User: The target is an anti-sigma factor antagonist from Chloroflexota.

Target sequence: MEMKTRLVDKVNIIDISGRLDANTVAPVAAWLEQMTTKPGCRVLVNLSETIFVDSTGLATLVQGMKRSQQHQGEIYLCGMRRSVYMTFELTRLDKAFTIFADEEHALKAFAK

Starting minibinder: PEEEPEEERRERRWNRMLEEMIKHQEETIEEFERELERAKDEEGRELLREWIKLLEDLIEVLEKLIAQ

Predicted complex (target, then binder):
């Protein structure tokens, strides 16, 4: 797993490559905690290079969403491959998260 | 009566959302368990077992979020 972080137009972006699972989640969870405790945070999780997510990875994203809302912020997801999106559908997390096809759409939504 | 603090209202909305998701996840597990009883293909059976485990693990974590 690799992660890259960026700041674009006041949106903190994390690009997750590979597996987001119990063995790889710790640095992502730490970064999300740091970003989502900031008042009015704007966080984008770019999953375009993510090939697999397990229950620990999903739970980490849910915790980030809860923290962002507690601080009047937002977290969006984007770029999921079909296999990863099916995991969100299976768990009904596709109904809980705001999900975009790609980063461009997510960034436009933050700008509104 | 005094208005409930906004933080407590927000927490209750979160808990209701999580409870609804858990309910749907439990229903999905039951459906997969029924399918597992019918499945004869070992690869299909393994996939169903892995999806059930994913849902069970997720429910456990979500229940802890509600308990906080």
């Amino acid at each position: 797993m690799e992660m890259k972080t960026r700041l674009v137009d006041k949106v903190n972006i994390i690009d997750i490559s590979g597996r987001l699972d119990a063995n790889t989640v710790a640095p992502v969870a730490a970064w999300l905690e740091q970003m989502t405790t900031k008042p009015g945070c704007r966080v984008l999780v770019n999953l375009s290079e993510t090939i697999f997510v397990d229950s620990t990875g999903l739970a980490t994203l849910v915790q980030g969403m809860k923290r962002s809302q507690q601080h009047q912020g937002e977290i969006y997801l984007c770029g999921m491959r079909r296999s990863v999106y099916m995991t969100f559908e299976l768990t009904r997390l596709d109904k809980a998260f705001t999900i975009f096809a790609d980063e461009e759409h997510a960034l436009k939504a933050f700008a509104k | 009566p005094e208005e409930e603090p906004e933080e407590e209202r927000r927490e209750r909305r979160w808990n209701r959302m999580l409870e609804e998701m858990i309910k749907h996840q439990e229903e999905t597990i039951e459906e997969f368990e029924r399918e597992l009883e019918r499945a004869k293909d070992e690869e299909g059976r393994e996939l169903l077992r892995e999806w059930i485990k994913l849902l069970e693990d997720l429910i456990e974590v979500l229940e802890k979020l509600i308990a906080q």

Expert: Every structure and effect described here rests on a computer model's assessment of the interface, not on measurement.

User: What do the binder edits His24→Glu, Leu58→Arg and Leu65→Gly do?

Expert: This mutant is expected to be a far weaker binder than the start, and has no reliable pose. Originally, His24 on helix 1 meets target Arg92, while on helix 2, Leu58 lies against target Leu58 and Thr91, and Leu65 against target Gln63. Burying a charge or loosening the helix with glycine could each contribute.

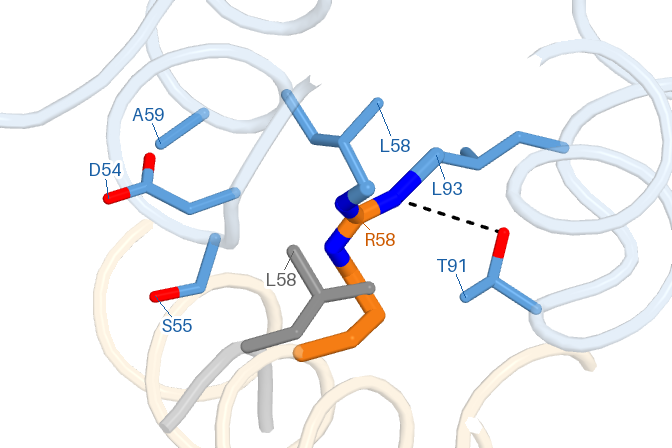
Binder Leu58→Arg, with the old side chain gray, the new one orange, and target residues including Leu58 and Thr91 blue. Each close-up shows one of several predicted models, with close polar atoms joined by dashes; a bond that most other predictions lack is treated as absent in the text.

User: And His24→Phe with Leu55→Ser?

Expert: The pair is predicted to diminish binding sharply, leaving the binder's placement uncertain. Phenylalanine removes hydrogen-bonding ability beside target Arg92, and serine shortens a helix 2 side chain that rested on target Thr91. Either may matter.

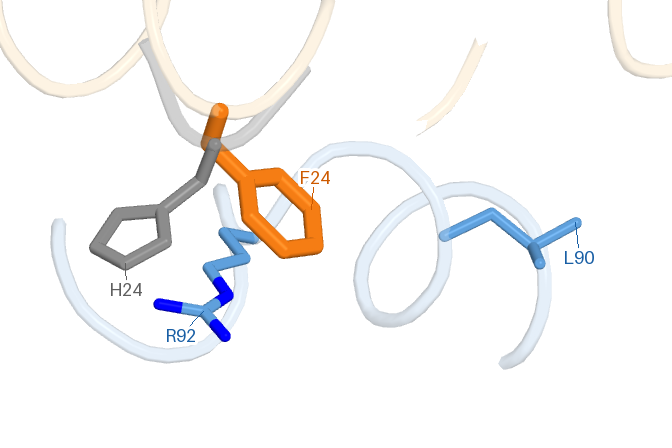
Binder His24→Phe beside target Leu90 and Arg92.

User: What about Leu58→His alone?

Expert: It is a poorer predicted binder. No dependable pose emerges, but a polar ring probably suits target Leu58 and the methyl group of target Thr91 less well than leucine does.

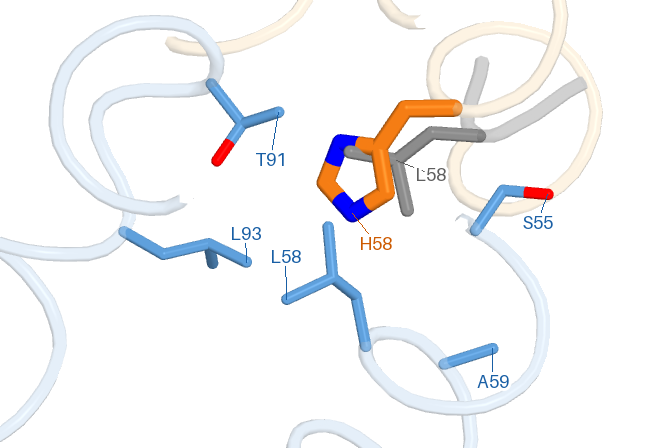
Binder Leu58→His near target Leu58, Thr91 and Leu93.

User: How does Glu11→Arg with Leu55→Ala fare?

Expert: It comes out behind in the prediction. Helix 1 loses its salt bridge from Glu11 to target Lys66, which arginine may repel, and alanine loses steady contact with target Thr91. New contacts elsewhere, including a hydrogen bond from binder His24 to target Arg92, apparently do not compensate.

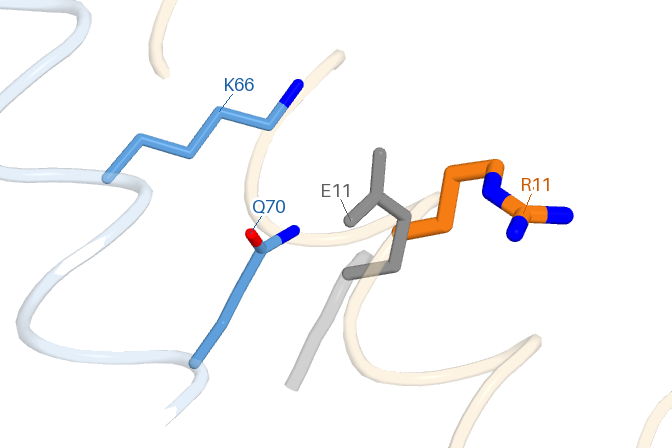
Binder Glu11→Arg with target Lys66 and Gln70.

User: What about Gln25→Pro, Trp51→Tyr and Val61→Ala?

Expert: Together they are expected to hurt. Proline gives up Gln25's hydrogen bond to the backbone of target Thr91 and may distort helix 1. On helix 2, tyrosine keeps tryptophan's contact with target Leu90, but alanine only grazes target Ala59, where valine sat snugly.

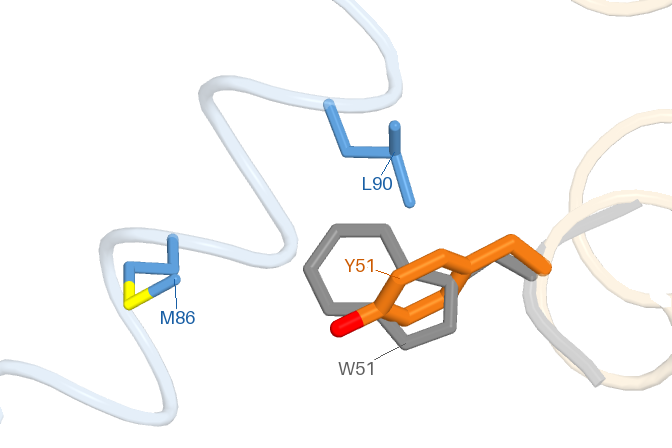
Binder Trp51→Tyr beside target Met86 and Leu90.

User: And Met21→Glu with Asp57→Leu?

Expert: This is a much poorer predicted binder, with no trustworthy pose. Met21 on helix 1 nestled against target Leu93 and Ala96, a nonpolar patch unlikely to welcome a charge. Asp57 on helix 2 only brushed target Ser55, though its replacement may also contribute.

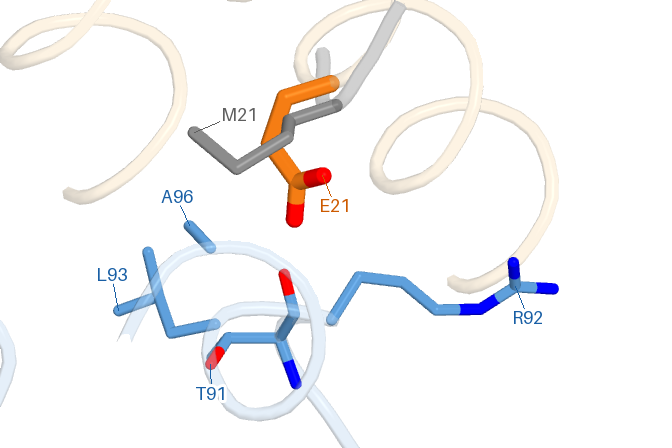
Binder Met21→Glu, overlaid on the earlier design's pose, near target Leu93 and Ala96.

User: What happens with Leu55→Ala and Leu65→Ala?

Expert: The mutant comes out far behind in the prediction and cannot be placed reliably. Trimming both leucines probably strips helix 2 of support at target Thr91 and Gln63 at once.

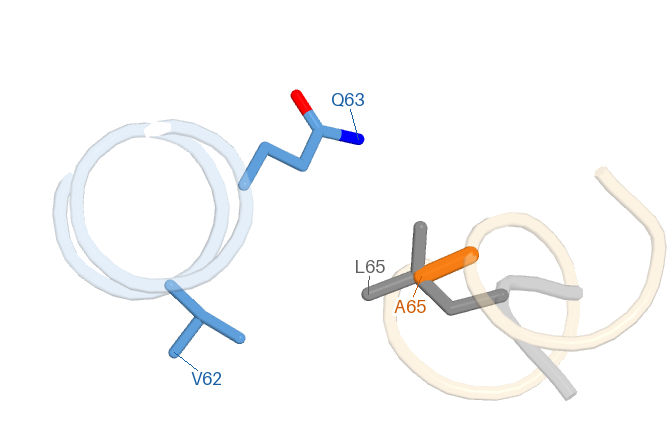
Binder Leu65→Ala beside target Val62 and Gln63.

User: How about Leu58→Asn?

Expert: It is predicted to diminish binding. Asparagine still touches target Thr91 and adds a backbone hydrogen bond with target Ser55, but loses target Leu58. As with histidine, this suggests that the site prefers a nonpolar side chain.

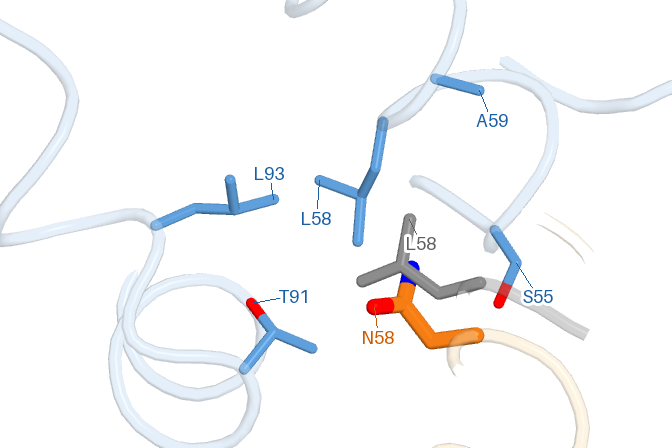
Binder Leu58→Asn among target Ser55, Leu58 and Thr91.

User: And Leu54→Glu with Leu58→Lys?

Expert: These are expected to hurt badly, and the pose is uncertain. Leu54 on helix 2 lay against target Asp54 and Ser55, so glutamate may be repelled by that aspartate, while lysine brings a charge toward the nonpolar target Leu58.

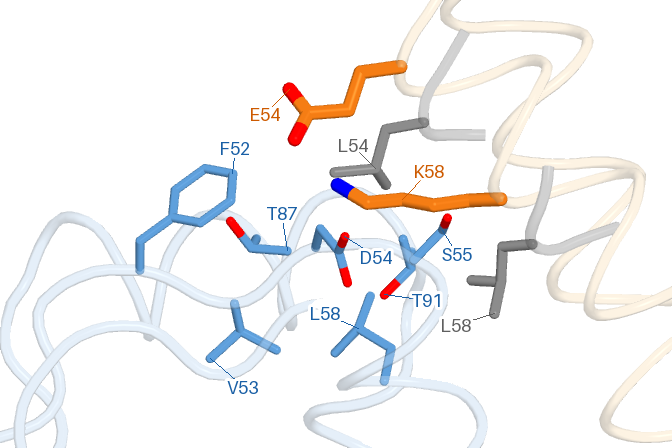
Binder Leu54→Glu and Leu58→Lys near target Asp54, Ser55 and Leu58.

User: What do Glu11→Thr and Leu54→Tyr do?

Expert: This mutant is expected to be a weaker binder. Tyrosine keeps leucine's partners, reaches target Leu58 and Thr87, and hydrogen-bonds to the backbone of target Val53. However, the salt bridge to target Lys66 disappears, and binder Trp14 and Leu55 lose target Gln69 and Thr91, respectively. Those losses may outweigh the gains.

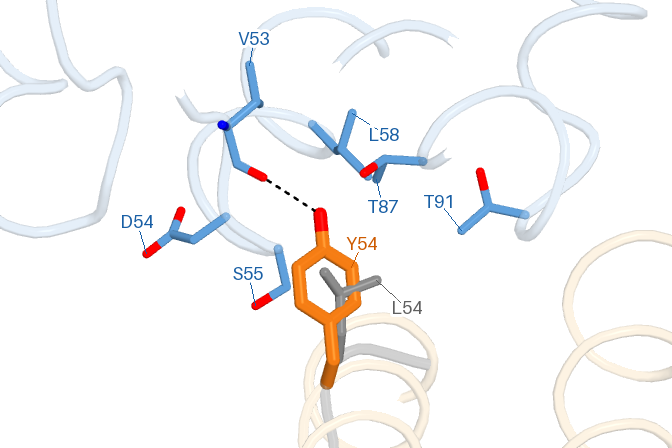
Binder Leu54→Tyr with target Val53, Asp54 and Thr87.

User: What about Asp57→Tyr?

Expert: It is predicted to diminish binding greatly, with no dependable pose. Aspartate's faint contact with target Ser55 does not explain so large an effect.

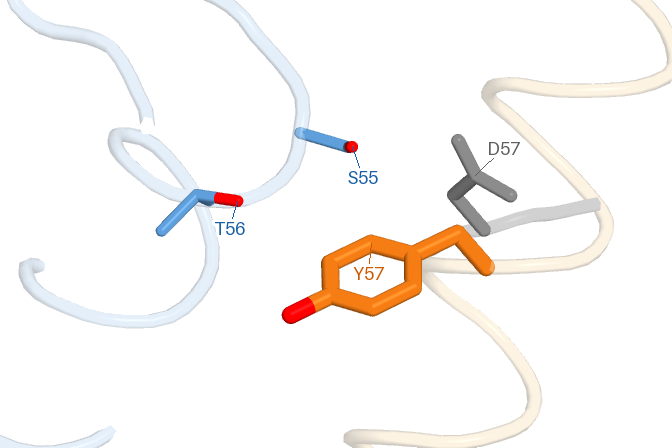
Binder Asp57→Tyr beside target Ser55 and Thr56.

User: And Met21→Leu?

Expert: This comes out ahead in the prediction, replacing the start as the running best. Leucine rests against target Arg92 instead of Leu93 and Ala96. It stays nonpolar and is less flexible than methionine, which may help, though the contact shift alone does not explain the gain.

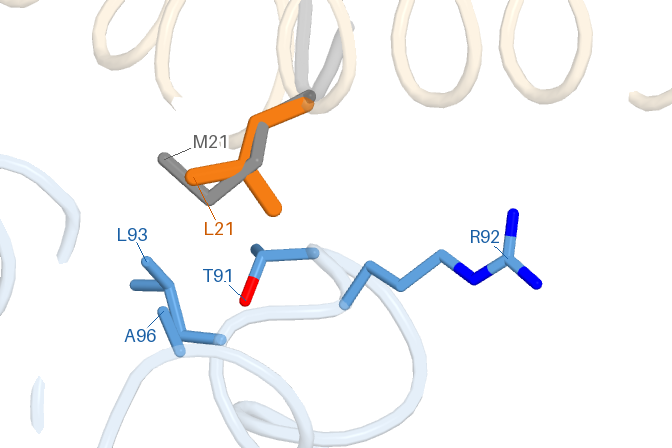
Binder Met21→Leu near target Arg92, Leu93 and Ala96.

User: What does adding Thr28→Ser, Leu55→Gln and Val61→Lys do?

Expert: The trio is predicted to boost binding greatly, and all join Leu21 in the running best. Where valine met only target Ala59, the longer lysine also reaches target Ser55 and Thr56. Binder position 55 shifts from target Thr91 to Leu90, which position 28 on helix 1 still just skims. Binder His24 gains a hydrogen bond to that leucine's backbone, and binder Leu21 reaches target Leu93. No single edit can be credited.

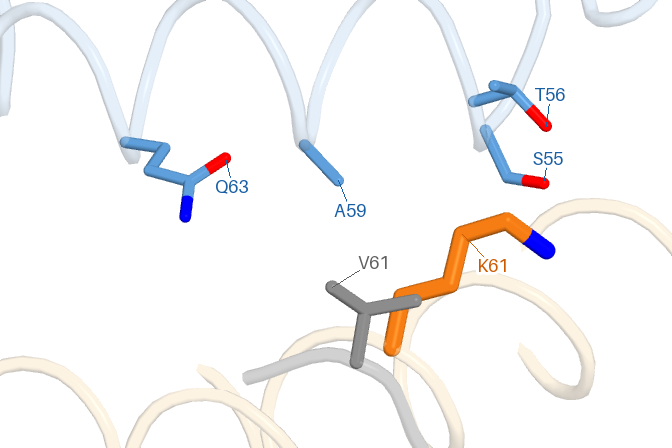
Binder Val61→Lys with target Ser55, Thr56 and Ala59.

User: How does Phe32→His fare?

Expert: Predicted binding is about level with the running best, so the edit is not kept. This helix 1 position loosens its contact with target Leu90, suggesting that the contact contributes little.

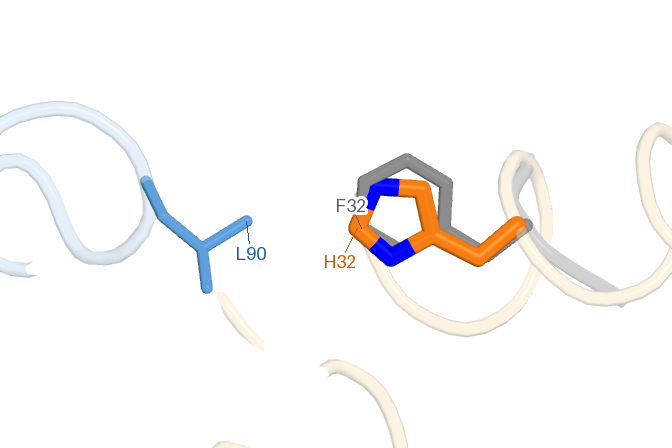
Binder Phe32→His beside target Leu90.

User: And Arg10→Leu with Leu18→Phe?

Expert: These helix 1 edits leave predicted binding essentially unchanged and are not carried forward. Position 10 remains peripheral, near target Gln69. Phenylalanine settles against target Val62 and Lys66, where leucine hardly reached, but binder Trp14 and Leu65 lose that valine, so the changes may cancel.

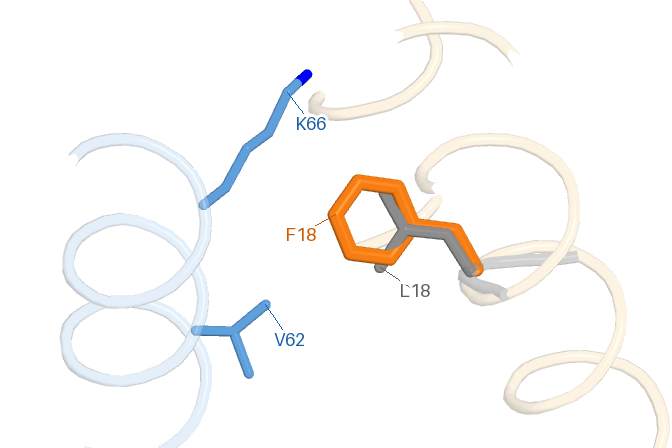
Binder Leu18→Phe near target Val62 and Lys66.

User: What about Gln55→Tyr?

Expert: It is expected to hurt, so glutamine stays. Tyrosine keeps target Leu90, hydrogen-bonds to its backbone and adds target Thr91. Yet binder His24 loses that threonine and binder Phe32 that leucine, suggesting that the bulky ring displaces its neighbors.

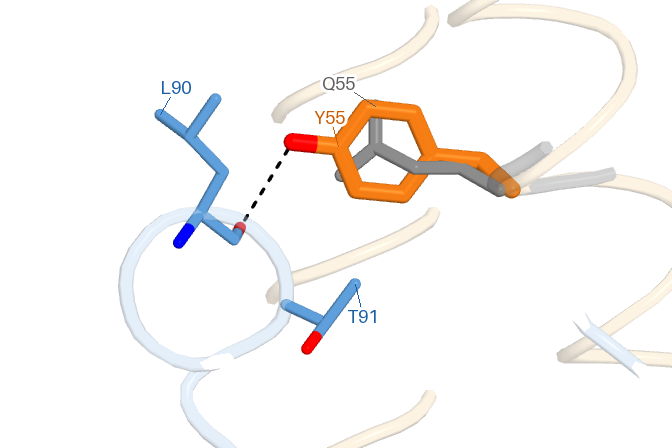
Binder Gln55→Tyr beside target Leu90 and Thr91.

User: And Trp14→Met with Trp51→Arg?

Expert: This mutant is expected to be a stronger binder and becomes the running best. On helix 1, Met14 keeps target Met65 and Lys66 and trades target Val62 for Gln69. Arg51 retains target Leu90, plausibly through its hydrocarbon stem. Binder Met17 gains target Met65 and Ala96, and binder Leu62 gains target Val62, although the Glu11 salt bridge is lost. Flexible replacements may let the helices settle better, but the edits' separate effects are unknown.

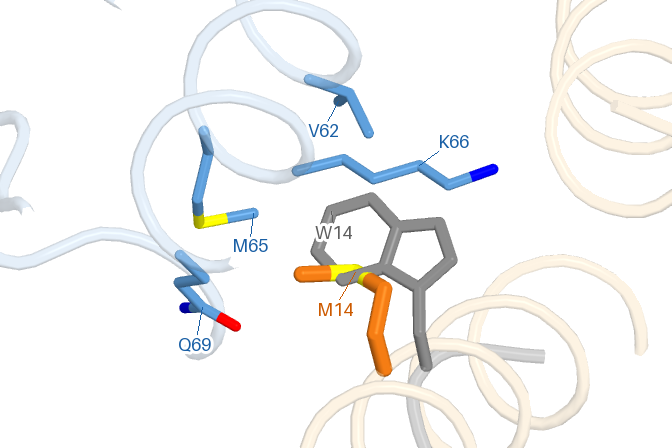
Binder Trp14→Met among target Val62, Met65, Lys66 and Gln69.

User: Which design is best overall?

Expert: The one carrying Trp14→Met, Met21→Leu, Thr28→Ser, Trp51→Arg, Leu55→Gln and Val61→Lys. It is a far better predicted binder than the start, with a confidently modelled interface.

Final sequence: PEEEPEEERRERRMNRMLEELIKHQEESIEEFERELERAKDEEGRELLRERIKLQEDLIEKLEKLIAQ

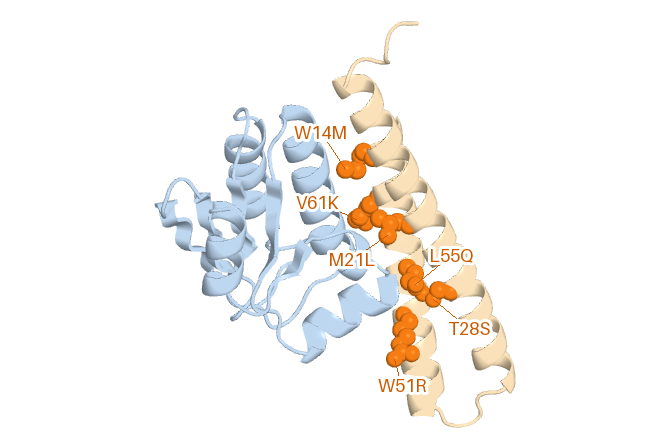
The final complex, with the target pale blue, the binder pale orange, and side chains that differ from the start as orange spheres.

User: What does this target want from a binder?

Expert: The predictions favor a nonpolar center. The clearest evidence is for binder Leu58 against target Leu58 and Thr91, and binder Leu21 against target Arg92 and Leu93. Binder Met14, Met17, Leu62 and Leu65 extend this surface across target Val62, Met65 and Ala96.

Around it, the favored design uses hydrogen-bonding side chains, His24 and Gln25, to reach the target backbone at Leu90 and Thr91. Long, flexible side chains with polar tips appear to suit binder positions 51, 55 and 61, although these arrived only alongside other edits.

The predictions disfavor polar residues at binder position 58 and tyrosine at 55 or 57. Less certainly, because the edits were combined, they also disfavor negative charge at 21 or 54, proline at 25, and very small side chains at 55, 61 or 65.